# A minibinder for a Mycoplasmopsis cynos methyltransferase domain-containing protein

Target sequence, possibly one domain of the full protein: MPEIKDLLLEKRRYGLKETITLNEIKLLKNHAPVQKIIGYIEMQDVIIDVSKNVLIPRYETEELIIKILSDHTKSKNLKVLDLCAGSGFIGLALKKHRPNWDVFLVDISPEAIEECNINAKKII

Starting binder, 71 residues: NKDYNVYIGEEDEAPEVDGNVIIFRAFDPELEERIIKKIKSYRGKIKTEEDFLKLIKELLEVIKEYEKEKQ

Structure prediction before any mutation:
């Protein structure tokens, strides 16, 4: 369960003001992850908006990205489908590292597609 | 014998390197099996972007049907 301390530490990580509003306390008591309260997360030198109703990327997801990149070091025009893309983190991180790859971000949730578009504009 | 590589979960089996990469993250084995089955039905059939888009549409239908069953 996230606590006020966890939110303050995350705010410090991003250089945000280390204060807590009453609304943030309410969100913490309702078990909101601190990343949802802040609205974004930074991984692999990209900042990912997670403010919409999407899953927050886990840090273990970096291992998958590294594995995909290492498995396909010689592929110049790979097509990548990120099915159930959520925030788009995996597909967009791959696209940033391999600009010539064709990356398709797909999700049935309109909110996830909106998040994908927000993050694509920031990352690509 | 595959047009794509499938990554399921965080450290699933290494994919074959013959084409397109498909990333799907689900922890329900039933949905995973349906997704894999649909992907395998396109083995050797993805020659153009239109073929790939067709697979994408069918995968979305599999997911929608699965979610209806869970509701």
């Amino acid at each position: 369960m996230p606590e006020i301390k966890d939110l303050l530490l995350e705010k410090r990580r991003y250089g945000l003001k280390e204060t807590i509003t009453l609304n943030e306390i309410k969100l913490l008591k309702n078990h909101a992850p601190v990343q949802k309260i802040i609205g974004y997360i930074e991984m692999q030198d990209v900042i990912i908006d997670v403010s919409k109703n999407v899953l927050i990327p886990r840090y273990e997801t970096e291992e998958l990205i590294i594995k995909i990149l290492s498995d396909h070091t010689k592929s110049k025009n790979l097509k990548v489908l990120d099915l159930c893309a959520g925030s788009g983190f995996i597909g967009l991180a791959l696209k940033k590292h391999r600009p010539n790859w064709d990356v398709f971000l797909v999700d049935i949730s309109p909110e996830a597609i909106e998040e994908c578009n927000i993050n694509a504009k920031k990352i690509i | 014998n595959k047009d794509y590589n499938v990554y399921i979960g965080e450290e699933d089996e290494a994919p074959e390197v013959d084409g397109n990469v498909i990333i799907f993250r689900a922890f329900d084995p039933e949905l995973e099996e349906r997704i894999i089955k649909k992907i395998k039905s396109y083995r050797g059939k993805i020659k153009t972007e239109e073929d790939f888009l067709k697979l994408i549409k069918e995968l979305l239908e599999v997911i929608k049907e699965y979610e209806k069953e869970k509701q």

The site combined the target's strand from Lys79 to Leu83, the sheet and loop residues Phe104, Val106 and Ile108, and a helical face bearing Thr61, Leu64, Ile68 and His72. In the starting design, the binder's strand 3 paired with the target's strand through backbone hydrogen bonds from Val21 and Ile23, while its helix 2 lay across the sheet.

All structures and effects here were computed, not measured, with each effect coming from a comparison of predicted interfaces. Each step made several substitutions in the parent, the best binder up to that point, and was judged against it.

## The loops and the edge of the sheet

Step 1, p.Asp12Tyr with p.Ala26Val, was predicted to be beneficial. The binder's Asp12 had only grazed the target's Lys67, whereas Tyr12 rested against the target's Thr61, Leu64 and Ile90. Position 26 made no lasting contact before or after. An aromatic ring covering a largely nonpolar patch is a plausible source of the gain, though the binder also shifted and neither substitution was tested alone. This design became the parent.

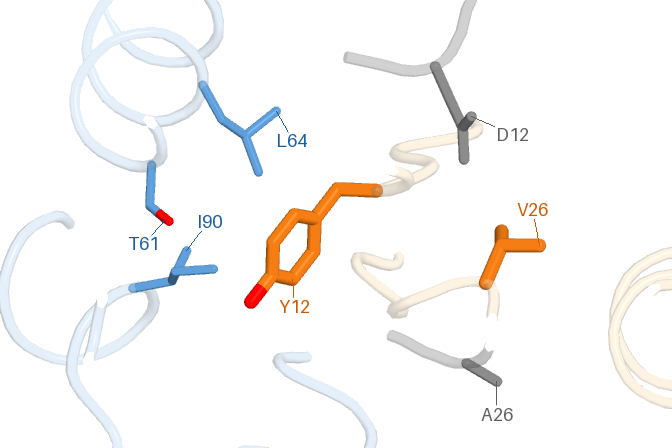
The p.Asp12Tyr and p.Ala26Val substitutions near the target's Thr61, Leu64 and Ile90, with the old binder laid onto the new pose, old side chains gray, new ones orange and target residues blue. These views use one predicted model apiece and draw its polar contacts as dashes; the text goes by what most predictions agree on, which may be fewer bonds.

Step 2 combined p.Ile22Leu and p.Phe52Met and was predicted to be very harmful. In the parent, both residues had touched the target's Leu81, and Phe52 had also reached the target's Lys79 and Phe104. The variant could not be placed reliably on the target. Both replacements were hydrophobic, which suggests that shape mattered here as well. The parent was kept.

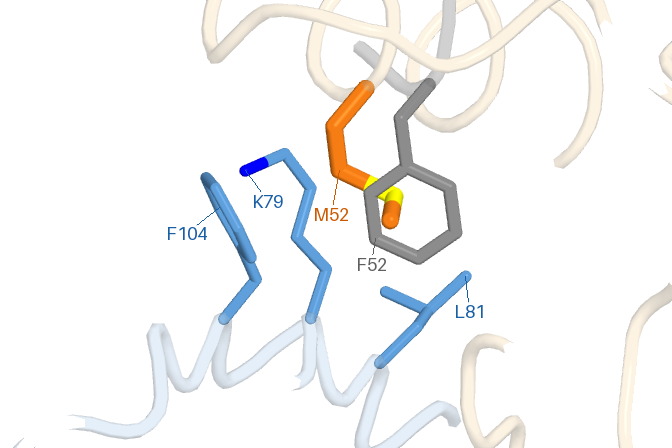
The p.Phe52Met substitution with the target's Lys79, Leu81 and Phe104.

In step 3, p.Glu10Tyr and p.Ile56Met left the binder less likely to bind, by the model. Glu10, on a loop, had formed a salt bridge with the target's Arg58 despite lying near the target's Glu60; Tyr10 found no steady partner. On helix 2, Met56 kept the contact with the target's Leu81 but traded Phe104 for Val106, and the pose moved. Either the lost charge pair or the repacking could have been the cost, and neither substitution was retained.

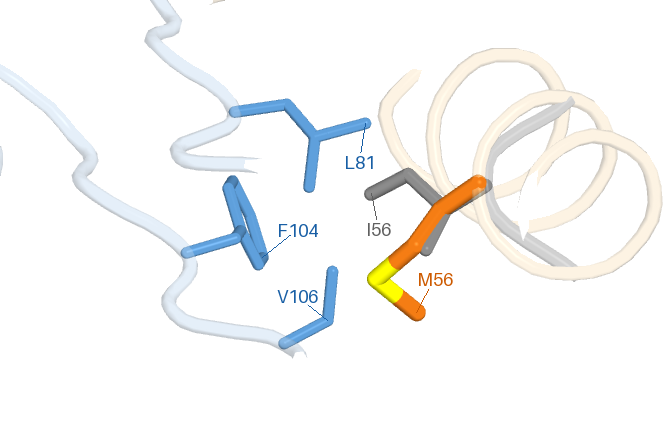
The p.Ile56Met substitution with the target's Leu81, Phe104 and Val106.

## Helix 2 and the target's hydrophobic face

Step 4 brought together p.Glu10Ile, p.Phe24Leu and p.Phe52Met, a set predicted to be strongly deleterious. It removed the charge that had paired with the target's Arg58, the ring against the target's Leu83 and the ring beside the target's Phe104. No dependable complex emerged, so the damage could not be apportioned, and the set was dropped.

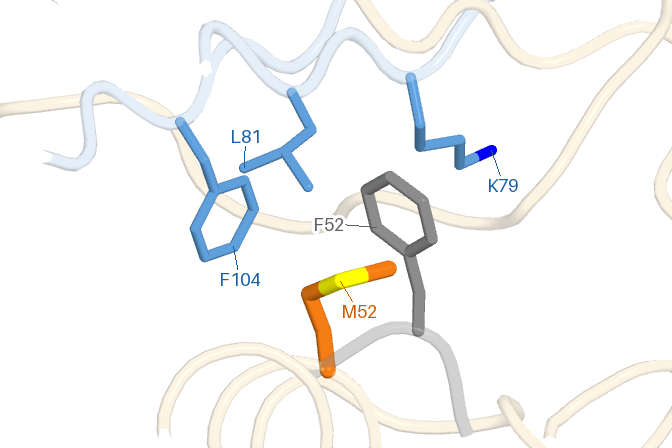
The p.Phe52Met substitution beside the target's Lys79, Leu81 and Phe104.

With p.Arg25His, p.Leu53Lys and p.Leu59His, step 5 was far less likely to bind, by the model. Arg25 had just brushed the target's Leu55, while Leu53 and Leu59 had sat against the target's Phe104 and Leu83, respectively. The variant's placement was uncertain, and it was discarded. A polar histidine facing a leucine was one possible cause, but the three changes were not separated.

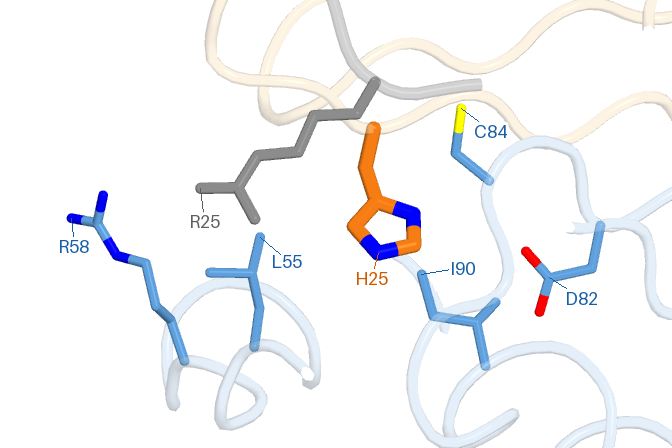
The p.Arg25His substitution with the target's Leu55, Arg58, Asp82, Cys84 and Ile90.

Step 6 introduced p.Glu16Ser, p.Leu59Trp and p.Leu60Tyr and was predicted to be severely harmful. Glu16 had hardly met the target's His72, but the two leucines had covered the target's Leu83 and Val106. The model found no convincing arrangement, perhaps because two large rings could not fit between helix and sheet. The parent stood.

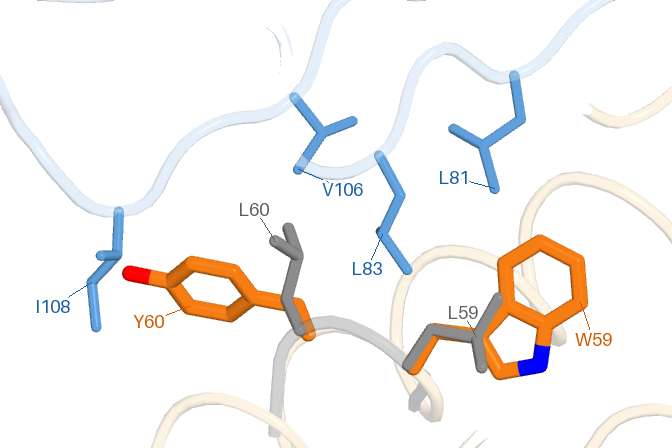
The p.Leu59Trp and p.Leu60Tyr substitutions with the target's Leu81, Leu83, Val106 and Ile108.

The substitutions of step 7, p.Val6Ile, p.Glu13Ile and p.Leu53Lys, were predicted to be helpful. Position 6 lost a faint contact with the target's Arg58, and position 13 stayed clear of the target. Lys53 lay against the target's Phe104 as leucine had, as lysine's long hydrocarbon stem allows. These contacts did not explain the gain, but the result suggested that Lys53 alone had not caused the loss in step 5. All three passed into the new parent.

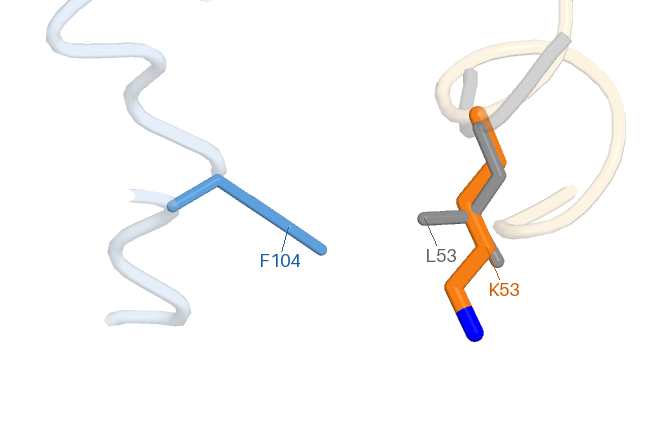
The p.Leu53Lys substitution with the target's Phe104.

Step 8, comprising p.Glu11Ile, p.Ile22Asn and p.Phe52Tyr, was predicted to be highly deleterious. Glu11 had leaned on the target's Arg58 and formed a salt bridge with it, which isoleucine cannot do. The other two substitutions added polar groups where the parent had covered the target's Leu81. Any of these might have cost the variant a well-defined pose, and it was set aside.

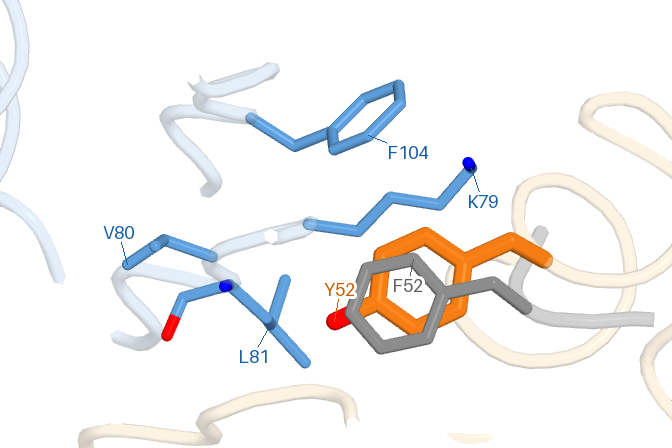
The p.Phe52Tyr substitution with the target's Lys79, Val80, Leu81 and Phe104.

For step 9, p.Phe52Asn and p.Leu59Gln made binding much less likely, by the model. Amides replaced the hydrophobic side chains that had met the target's Lys79, Leu81 and Phe104 and, further along the helix, its Leu83. No trustworthy complex was predicted. Amides are costly to bury without hydrogen-bond partners, and this surface probably offered few. The parent was unchanged.

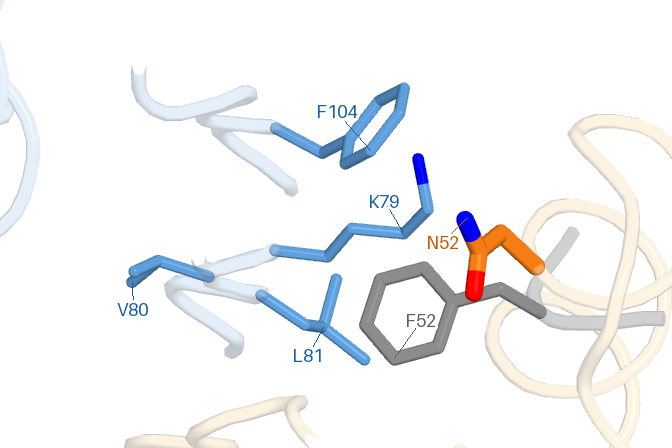
The p.Phe52Asn substitution among the target's Lys79, Val80, Leu81 and Phe104.

## The binder's strands

Step 10 paired p.Phe24Met with p.Phe27Lys and was predicted to be neutral. Met24 only skimmed the target's Leu83, where the ring had sat firmly, and Lys27 gave up the contact with the target's Cys84. Meanwhile, the binder's Val21 gained contact with the target's His72. The two rings appeared dispensable in this combination, but with no gain the parent was kept.

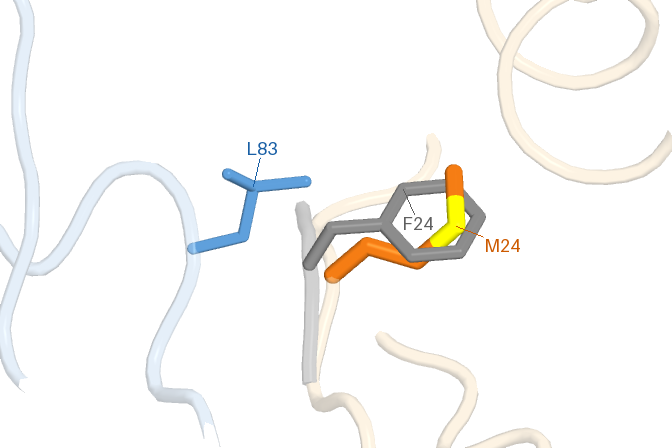
The p.Phe24Met substitution with the target's Leu83.

In step 11, p.Val21Lys and p.Ile23Val were predicted to be harmful. The backbone hydrogen bonds to the target's Lys79, Leu81 and Leu83 survived, and Lys21 still met the target's Leu78 and Val80. The shorter Val23 kept the target's Ile90 but no longer reached Ile68 or Val80. Thinner packing, or a charge among nonpolar residues, may explain why intact strand pairing was not enough. The pair was rejected.

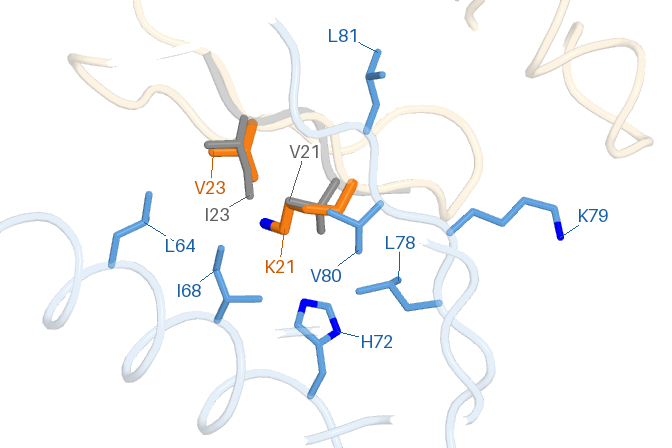
The p.Ile23Val and p.Val21Lys substitutions with the target's Leu64, Ile68, His72 and Leu78 to Leu81.

Step 12 tried p.Ile22Val, p.Phe24Leu and p.Leu60Glu, and the result was far less likely to bind, by the model. It shrank the side chains facing the target's Leu81 and Leu83 and put a carboxylate where leucine had covered the target's Val106. Looser packing and an ill-placed charge were both plausible causes, but the pose was too uncertain to tell. None was carried forward.

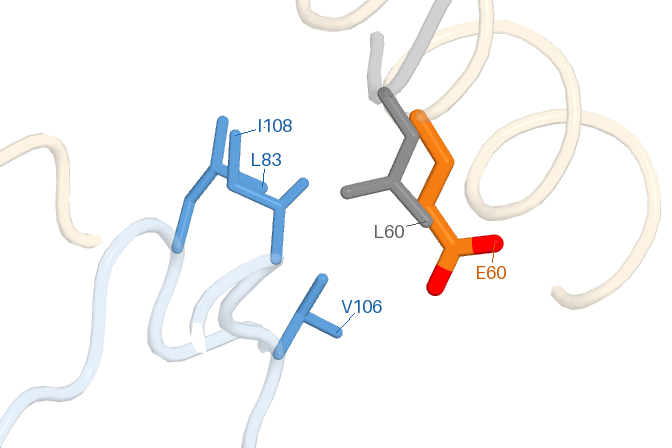
The p.Leu60Glu substitution with the target's Leu83, Val106 and Ile108.

Together, p.Ile8Ser, p.Pro15Leu and p.Glu65Lys were predicted to be beneficial in step 13. None of the new residues held a contact with the target. Position 8 lost a marginal touch on the target's Leu64, and the binder's Ile23 lost the target's Val80, so the contacts did not account for the gain. Replacing a proline in strand 2 might have suited the binder's own fold. This design became the parent.

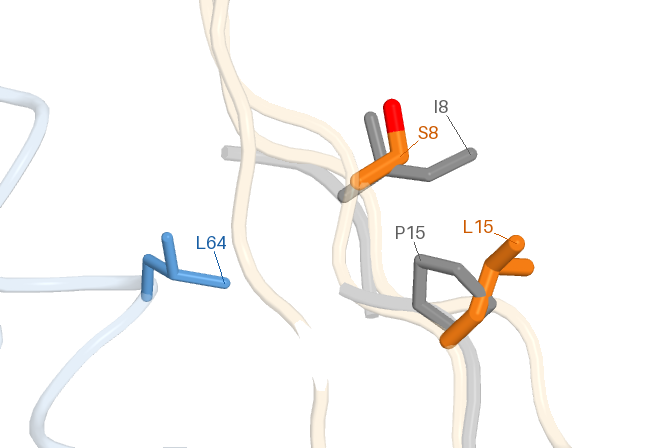
The p.Ile8Ser and p.Pro15Leu substitutions with the target's Leu64.

Step 14, made up of p.Ala14Leu, p.Glu16Asp and p.Val21Ile, was predicted to be harmless. Leu14 settled against the target's Leu64 and Ile68, where alanine had scarcely reached Leu64. Ile21 added the target's His72 to its existing contacts, while Asp16 lost a weak touch on that histidine. The extra hydrophobic contact brought no net benefit, and the parent remained.

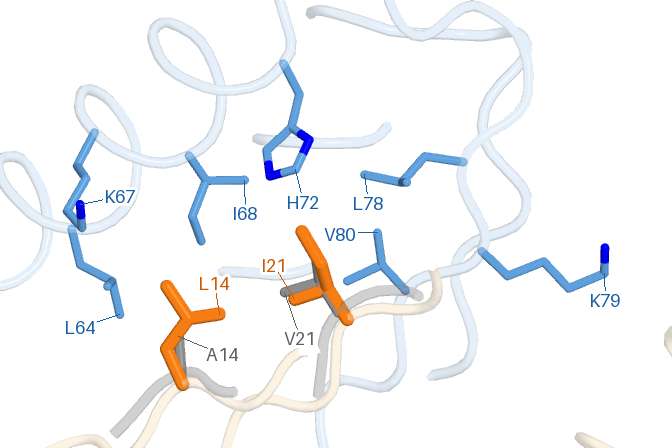
The p.Val21Ile and p.Ala14Leu substitutions with the target's Leu64, Lys67, Ile68, His72 and Leu78 to Val80.

## Around the target's Lys79 and Leu55

In step 15, p.Gly19Trp, p.Glu49Leu and p.Phe52Met were predicted to be deleterious. Trp19 merely grazed the target's Leu78 and Lys79. Leu49 kept the target's Lys79 and Phe104 and touched its Asp102 without glutamate's like charge. Met52, however, held only the target's Leu81 and Phe104, losing Lys79 and Val80.

Elsewhere, the binder's Ile56 gained the target's Val106, but the Glu10 salt bridge to the target's Arg58 disappeared, as did the contacts of the binder's Lys53 and Lys64 with the target's Phe104 and Ile108. Methionine at 52 could thus support a pose, though apparently with less coverage than the ring. The variant was dropped.

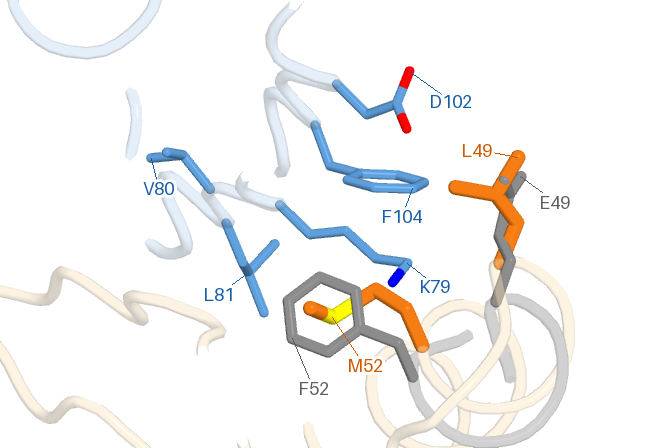
The p.Phe52Met and p.Glu49Leu substitutions with the target's Lys79, Val80, Leu81, Asp102 and Phe104.

Step 16 combined p.Phe27Met and p.Glu33Lys and was about as likely to bind as the parent, by the model. Met27 let go of the target's Leu55, which Phe27 had touched, and position 33 on helix 1 remained out of contact. As in step 10, the ring at 27 seemed to contribute little. The parent was retained.

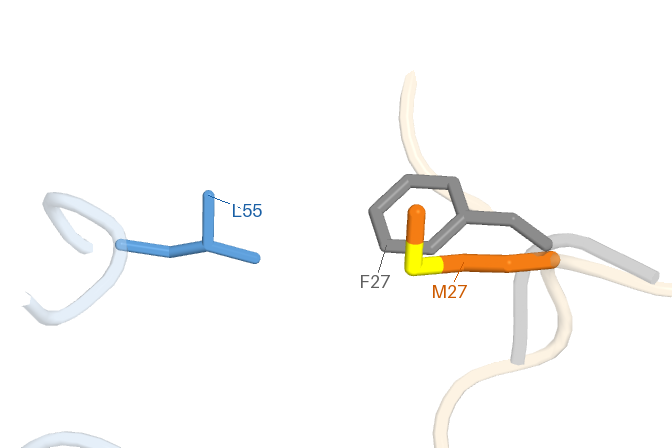
The p.Phe27Met substitution with the target's Leu55.

The step 17 substitutions, p.Tyr7Leu, p.Val21Ile and p.Glu49Asp, were predicted to be neutral. Position 7 had no stable target contact with either residue, and Ile21 again reached the target's His72. Asp49 formed a salt bridge with the target's Lys79, but lost Phe104 and stayed near the target's negatively charged Asp102. These effects may have cancelled, and the set was not adopted.

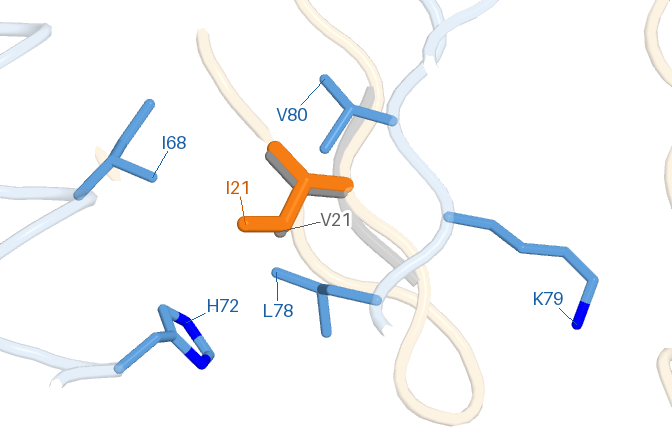
The p.Val21Ile substitution with the target's Ile68, His72 and Leu78 to Val80.

Step 18, with p.Phe52Ile, p.Leu60Thr and p.Glu67Lys, was predicted to be harmful. Ile52 retained the target's Lys79 and Phe104 but lost Val80 and Leu81. Thr60 only brushed the target's Val106 and Ile108, while Lys67 met the target's Ile108 as glutamate had. The binder's Ile56 picked up the target's Val106, but its Glu49 drew away from the target's Lys79 and Asp102, and its Lys53 from Phe104. Smaller side chains at 52 and 60 probably left the sheet underpacked, and the parent was kept.

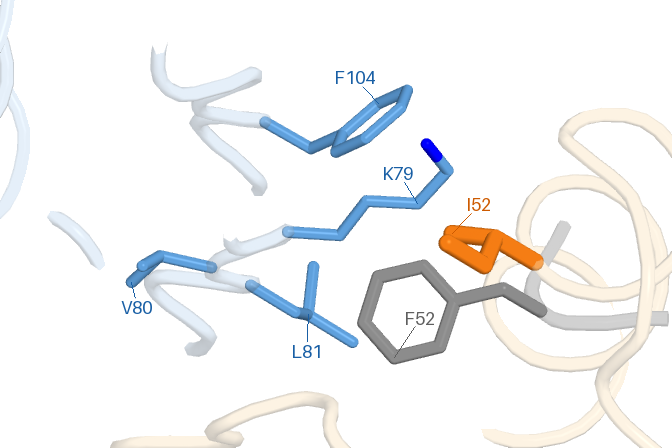
The p.Phe52Ile substitution with the target's Lys79, Val80, Leu81 and Phe104.

## The whole interface

The best design came from step 13 and carried the substitutions of steps 1, 7 and 13. It had a confidently predicted interface and was far more likely to bind than the starting design, by the model.

Its sequence: NKDYNIYSGEEYIALEVDGNVIIFRVFDPELEERIIKKIKSYRGKIKTEEDFKKLIKELLEVIKKYEKEKQ

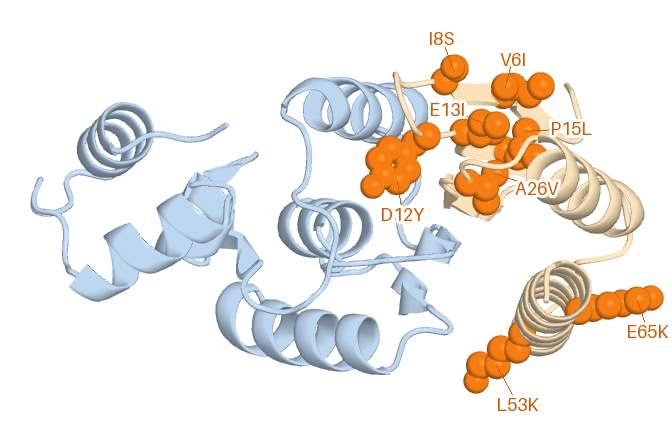
The whole final complex, with the target pale blue, the binder pale orange and side chains that differ from the start as orange spheres.

On this target, the predictions favor a binder strand paired with the target's Lys79 to Leu83 and backed by branched hydrophobic side chains: valine or isoleucine at 21, and isoleucine at 22 and 23. On helix 2, they favor Phe52 over the target's Lys79, Val80, Leu81 and Phe104, with Ile56, Leu59 and Leu60 covering the sheet and Ile63 reaching the target's Leu83 and Ile108. The best design also offered Tyr12 to the target's Thr61, Leu64 and Ile90, and Glu10 to its Arg58. Binder positions 27, 49 and 53 appeared more tolerant.

The predictions disfavor polar, undersized or oversized residues on the hydrophobic face, and removal of the acids near the target's Arg58. Every variant that altered binder position 22, 52, 59 or 60 was predicted to fare worse, even with conservative replacements, although each also carried other substitutions that may have shared the blame.